User: The target is a bacterial metal-binding protein: MNRELLREEALRYGATAAVFIKAPSISVEDELVEMCRAPGCTGYGKSANCPPHVMGPREAKSFIAGFEEALFFKLDVEPVLLFSDERFRIFELIFRIAAGLEIKARSSGFKKARALAAGSCKPVFCNDEPCDVLSGSGECRHPSLARPSMEALGINVFKLAHGVGWPIHRMTKVSNPGEISSAMVAGILLFSI

The starting minibinder is: NVDPDALQEAMMKLFASEFKDQEKAFRKIAKRFGKEKANMVANYIFTNGGMPTPEIIKEILGQ

Co-folded model of the target and the binder:
Amino acid sequence: MNRELLREEALRYGATAAVFIKAPSISVEDELVEMCRAPGCTGYGKSANCPPHVMGPREAKSFIAGFEEALFFKLDVEPVLLFSDERFRIFELIFRIAAGLEIKARSSGFKKARALAAGSCKPVFCNDEPCDVLSGSGECRHPSLARPSMEALGINVFKLAHGVGWPIHRMTKVSNPGEISSAMVAGILLFSI
Amino acid sequence: NVDPDALQEAMMKLFASEFKDQEKAFRKIAKRFGKEKANMVANYIFTNGGMPTPEIIKEILGQ
């Protein structure tokens, strides 16, 4: 099986970059899940894919341990777009790349393929409606698209980005005014060969 | 040079505002402080998950 097909698919869907990593290198940090409880996190409690309903950090570690490989992918975007209505189209694209990669992986013979997105599926796919998994029929309206984000499971996205050499501005690394690049929105496909 | 206390205060007000108002508020911040400097602080917030102190803003901006 040729995993390069997966990177090509991510780029075809519009990812700015995609890189392979080993799934065991993904760290899950309990503290990061707690950050979603903060007032600035608008997804808390609103869908089955958000804390507290989504798998907790212990379960997330176990879930990730079932995979060998990962394709880590991103969109580079102007930060102003994340403050605008374009934010929802940007997050929708991450969900669609993630879903498309799962389909591509399964059709190419990879048996364990699960992808995570960024942000909450609630405002993107179910903005005007409650989550049916939590209150309605018990079944998701968008089962192929809706999924947890990496941060909802406590994945340290900043650590992953640093490890693959993607520019992540930390306060101690910004020394020149022109060094700031685009903001990053990221997803990941977990798979096994 | 940009006043880091003023920029922090402006960004705090932006994040406290309702989502529908945030784009306009950010464009005003960019006009007042410069697009590049506003983007640098916004990028820090999105990548580090928190509001920088004025001291951190000063460092971010290379001042």
């Amino acid at each position: 099986m040729n995993r390069e097909l997966l990177r090509e698919e991510a780029l075809r869907y519009g990812a700015t970059a995609a890189v392979f990593i080993k799934a065991p290198s993904i760290s899950v940090e309990d503290e990061l899940v707690e950050m979603c409880r903060a007032p600035g996190c608008t997804g808390y409690g609103k869908s089955a894919n958000c804390p507290p309903h989504v798998m907790g950090p212990r379960e997330a570690k176990s879930f990730i341990a079932g995979f060998e490989e990962a394709l880590f992918f991103k969109l580079d975007v102007e930060p102003v777009l994340l403050f605008s209505d374009e934010r929802f189209r940007i997050f929708e694209l991450i969900f669609r790349i993630a879903a498309g990669l799962e389909i591509k992986a399964r059709s190419s013979g990879f048996k364990k393929a699960r992808a995570l997105a960024a942000g909450s599926c609630k405002p993107v796919f179910c903005n005007d409606e409650p989550c049916d998994v939590l209150s309605g029929s018990g079944e998701c309206r968008h089962p192929s698209l809706a999924r947890p984000s990496m941060e909802a499971l406590g994945i340290n996205v900043f650590k992953l980005a640093h490890g693959v050499g993607w520019p992540i501005h930390r306060m101690t690394k910004v020394s020149n005014p022109g060094e700031i690049s685009s903001a990053m929105v990221a997803g990941i496909l977990l798979f096994s060969i | 040079n940009v006043d880091p206390d003023a920029l922090q205060e402006a960004m705090m007000k932006l994040f406290a505002s309702e989502f529908k108002d945030q784009e306009k508020a950010f464009r005003k911040i960019a006009k007042r402080f410069g697009k590049e400097k506003a983007n640098m602080v916004a990028n820090y917030i999105f990548t580090n998950g928190g509001m920088p102190t004025p001291e951190i803003i000063k460092e971010i901006l290379g001042q």

Where do they meet?

Model: Every structure and outcome here is computed from models of the complex, not measured. The site centers on the target's helical F83, surrounded by binder L14, F15, F19, Q22, F26, A42 and F46. The binder's third helix also reaches target P79, F158, I180 and A183.

User: Evaluate how F19D/F26L affects the starting binder.

Model: It probably underperforms the start, which remains the current lead. Both phenylalanines sit in binder helix 2 against target F83, with F19 also meeting target S84, R87 and F88, and F26 meeting target V80. The variant cannot be placed reliably. Losing nonpolar cover is a plausible cause, but the mutations' effects cannot be separated.

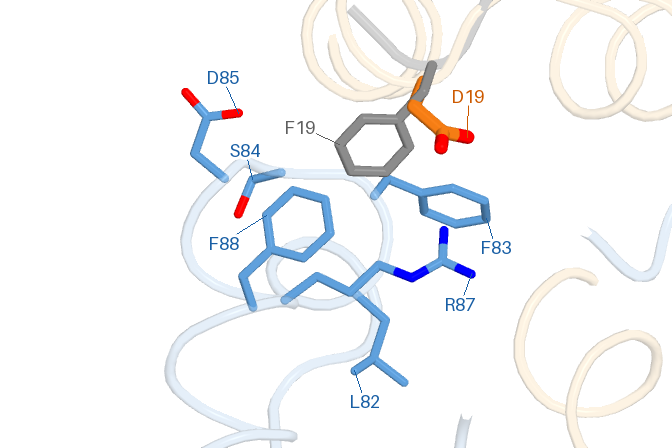
F19D is overlaid on the earlier pose, with the old side chain gray, the new one orange, and target residues including F83, R87 and F88 blue. Here and below, any dashes link polar atoms that lie close in one sampled model; the text counts only contacts that most of the models share.

User: Could F26E/N48D give the binder a tighter hold?

Model: No, a looser hold is predicted. Binder F26 rests on target V80 and F83, while N48, in helix 3, only grazes target F158. No dependable pose emerges, but carboxylates presumably suit these nonpolar neighbors poorly.

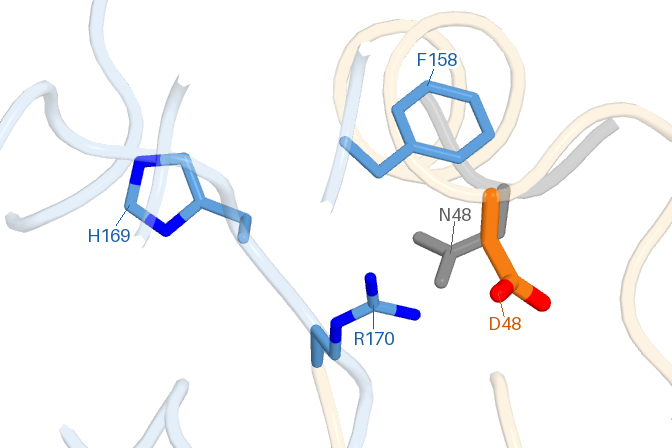
N48D is overlaid on the earlier pose near target F158, H169 and R170.

User: Is E23I/E59M likely to gain or lose affinity?

Model: It is expected to lose affinity. Binder E23, in helix 2, touches target S84 and shares a backbone hydrogen bond with target F83. Binder E59, in helix 4, skims target T172. The new contacts are uncertain, and since isoleucine could keep a backbone bond, the old ones do not explain the loss.

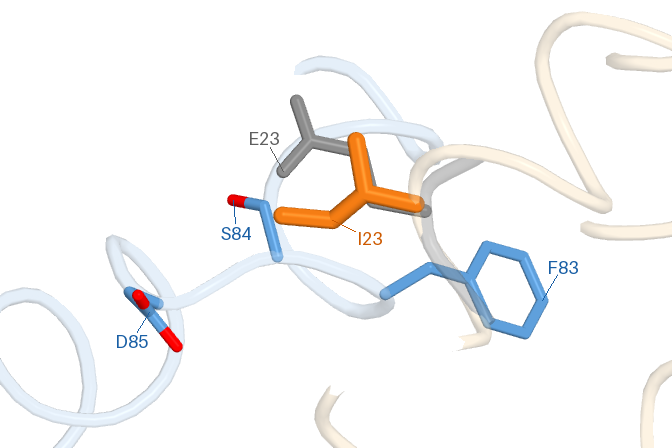
E23I is overlaid on the earlier pose beside target F83, S84 and D85.

User: Explain briefly how R27Y changes binding.

Model: It leaves predicted binding about as is, so the current lead stays. Binder R27, in helix 2, lies against target V80. The variant's placement is unresolved, so whether tyrosine replaces that contact is unknown.

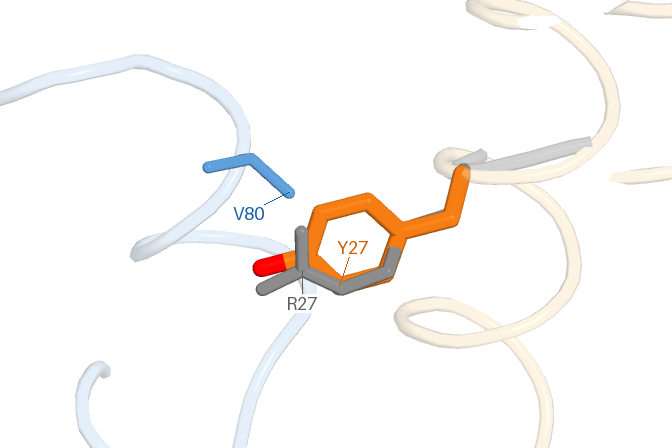
R27Y is overlaid on the earlier pose beside target V80.

User: True or false: N48M changes binding very little.

Model: False; predicted binding improves greatly, making this the current lead. Where asparagine only brushes target F158, methionine settles against both F158 and L32. A longer, flexible, nonpolar side chain apparently fills this hydrophobic patch better than a polar amide. Binder M11, Y44 and F46 also gain contacts with target F83, M35 and R87, respectively.

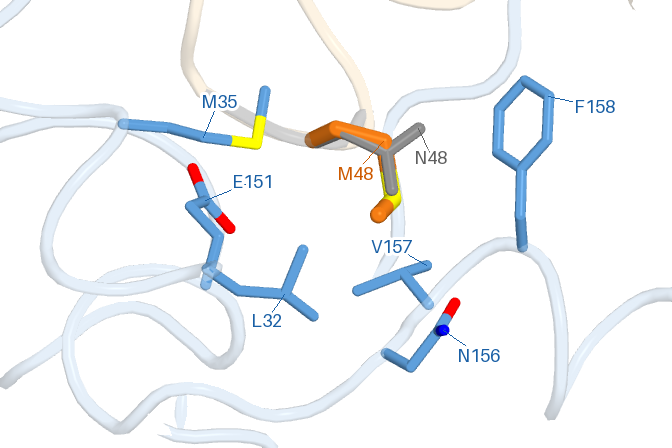
N48M is shown with target residues including L32, M35 and F158.

User: Evaluate L14V/A42L against the current lead.

Model: It probably underperforms by a wide margin and is dropped. Binder position 14, in helix 1, still touches target F83, while position 42, in helix 3, keeps F83 and adds target P79. However, binder M11 loses target F83, binder F19 loses target D85, and binder E23 loses its backbone bond. Extra bulk at 42 may pry the surfaces apart, though this round does not isolate it.

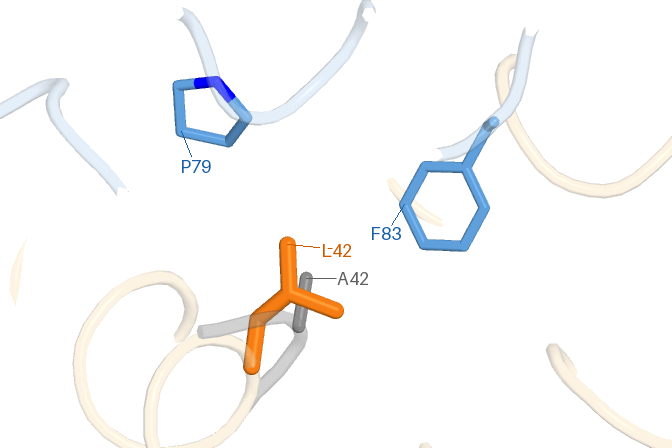
A42L is shown with target P79 and F83.

User: Could L14V/F19L tighten the hold?

Model: Yes, a tighter hold is predicted, and both mutations join the current lead. Binder V14 keeps target F83. Binder L19 retains target S84 and F88 but gives up F83, D85 and R87, so the contacts alone do not explain the gain. Because L14V is tolerated here, A42L looks the likelier culprit in the previous round.

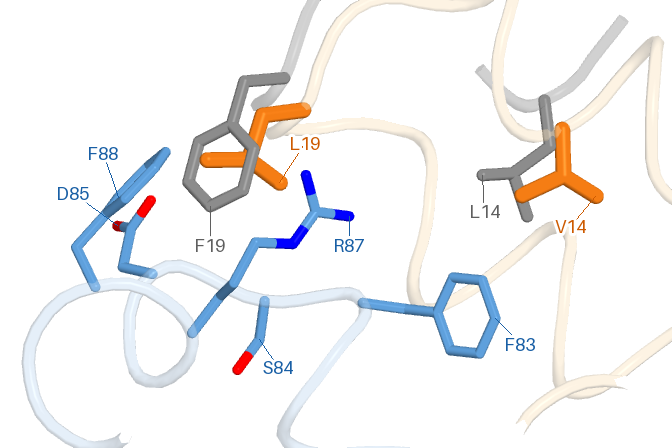
L14V/F19L is shown with target F83, S84, D85, R87 and F88.

User: Assess whether F15V/T47Y gains or loses affinity.

Model: It is predicted to lose a great deal. In binder helix 1, F15 presses on target G40 and F83, which valine hardly reaches. At binder position 47, in helix 3, tyrosine keeps threonine's contacts with target V157 and F158 and its hydrogen bond to the M184 backbone, adding packing against M184. A gap at 15 or crowding at 47 could be responsible.

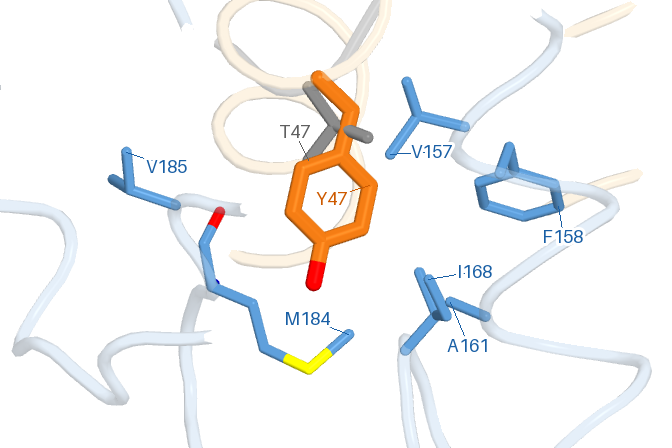
T47Y is shown with target residues including V157, F158 and M184.

User: How does F15M/E18P change binding?

Model: It boosts modelled binding, and both mutations carry forward. Binder M15 lets go of target G40 but, unlike valine, stays against F83. Binder position 18, in a loop, has no stable target contact before or after. Proline may stiffen that loop, or methionine may fit better; neither is tested alone.

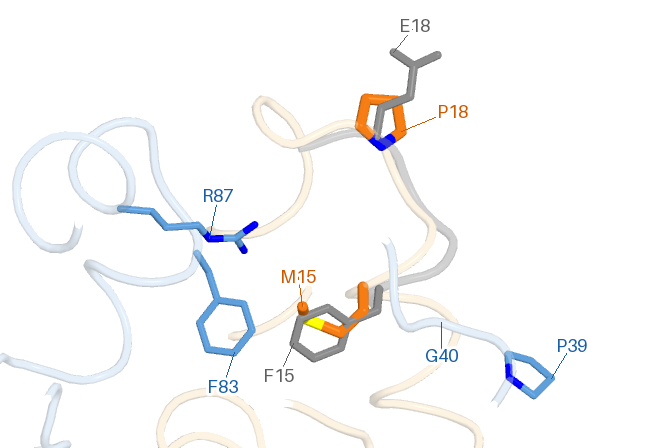
F15M/E18P is shown with target P39, G40, F83 and R87.

User: True or false: N43F/M51L changes binding very little.

Model: True, by prediction, so the current lead stands. Binder N43, in helix 3, touches target A183 and hydrogen-bonds to the backbones of I168 and M184. Phenylalanine instead lies against all three and F158, and binder M40 gains contacts too. The added packing may merely offset the lost bonds. Binder loop position 51 skims target M35 either way, with leucine also brushing P39.

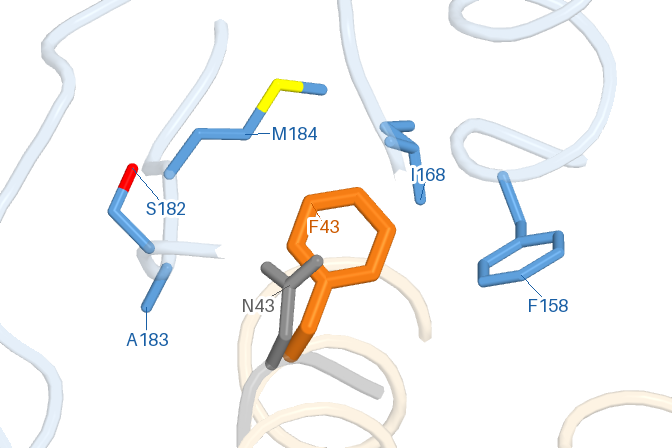
N43F is shown with target residues including F158, I168, A183 and M184.

User: How does N39I compare with the current lead?

Model: It probably performs far worse. Binder N39, in helix 3, sits against target P79, and the variant has no trustworthy pose. Isoleucine branches close to the backbone and may not fit there, but that is an inference.

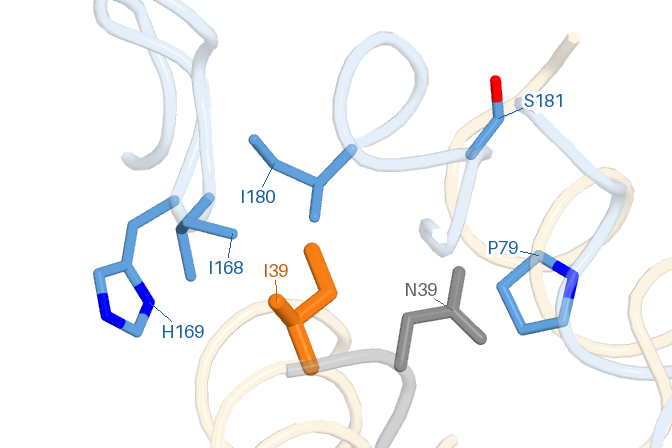
N39I is overlaid on the earlier pose near target P79, I180 and S181.

User: Could V14L/L19E strengthen the grip?

Model: No, a weaker grip is expected. Binder position 14 touches target F83 either way. Binder E19 trades leucine's contacts with target S84 and F88 for packing and a backbone-mediated hydrogen bond with target R87. Binder F46 loses that arginine, although other contacts appear elsewhere. Together with the F19D round, this suggests position 19 prefers a nonpolar residue, though neither acid is tested alone.

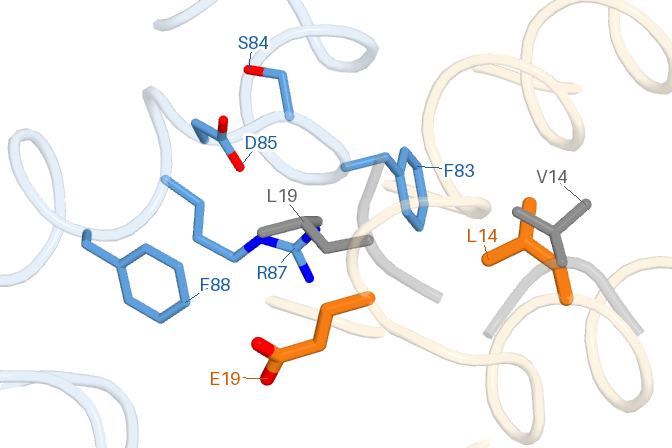
V14L/L19E is shown with target F83, S84, D85, R87 and F88.

User: Is Q22M/Y44I likely to gain or lose affinity?

Model: A large loss is predicted. At binder position 22, in helix 2, methionine keeps target F83 but loses glutamine's hydrogen bond to target R87. At position 44, in helix 3, isoleucine keeps target F158 but loses tyrosine's contact with target M35. Either loss could matter.

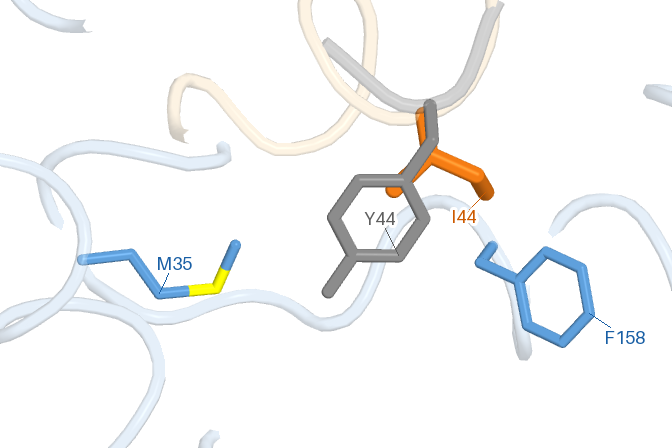
Y44I is shown with target M35 and F158.

User: Explain what F46Y/M51V does to binding.

Model: It erodes predicted binding. Binder F46, in helix 3, nestles among target L82, F83, R87 and F91. Tyrosine stays there, forming hydrogen bonds to R87 and the L82 backbone, which may not repay the cost of taking a hydroxyl out of water. The mutation at binder position 51 shifts a glancing contact from target M35 to G40 and could also contribute.

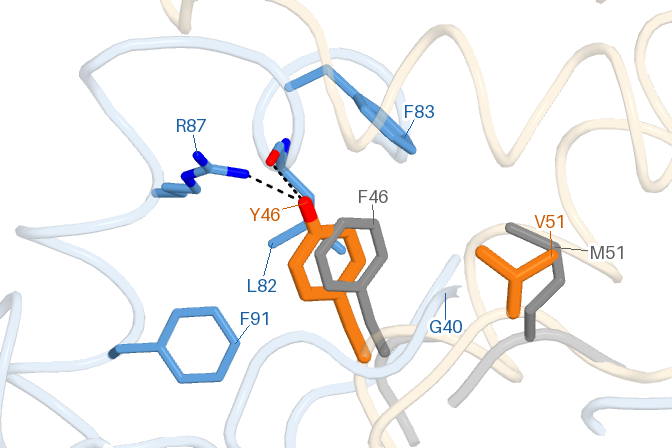
F46Y/M51V is shown with target G40, L82, F83, R87 and F91.

User: True or false: N1G changes binding very little.

Model: True in the models, and the current lead is kept. Neither residue at the binder's N-terminus makes a lasting contact with the target.

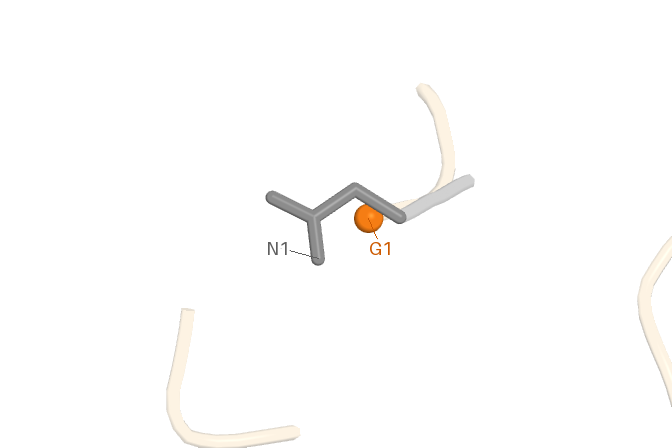
N1G is shown with no target residue close enough to draw.

User: Which design ranks best overall?

Model: The one carrying L14V/F15M/E18P/F19L/N48M, predicted to bind far better than the start: NVDPDALQEAMMKVMASPLKDQEKAFRKIAKRFGKEKANMVANYIFTMGGMPTPEIIKEILGQ

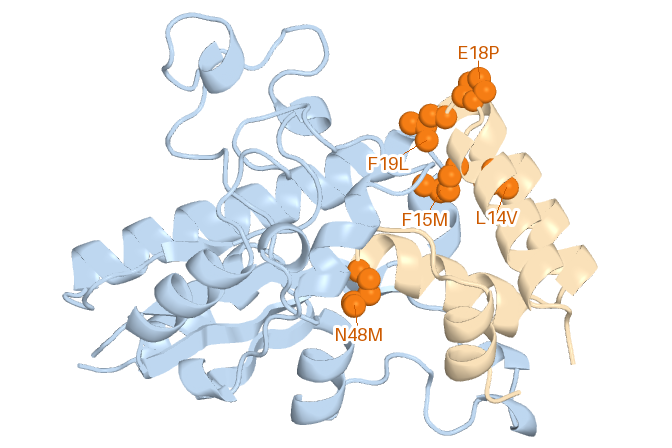
The whole complex shows the target in pale blue and the binder in pale orange, with side chains changed from the start as orange spheres.

User: What does this target want from a binder?

Model: The predictions favor a largely nonpolar collar around target F83, formed by binder M11, V14, M15, F26, A42 and F46, with L19 beside target F88. The clearest single gain is methionine at binder position 48, reaching target L32 and F158, a patch that binder Y44 and T47 help cover. The best design also keeps hydrogen bonds from binder Q22, the E23 backbone and N43, although phenylalanine appears tolerable at 43.

They argue against isoleucine at binder position 39 and, less certainly because the mutations come paired, against acids at 19, 26 or 48, more bulk at 42 or 47, shorter branched residues at 15 or 44, and a hydroxyl at 46. Fit appears to matter more than simply adding contacts.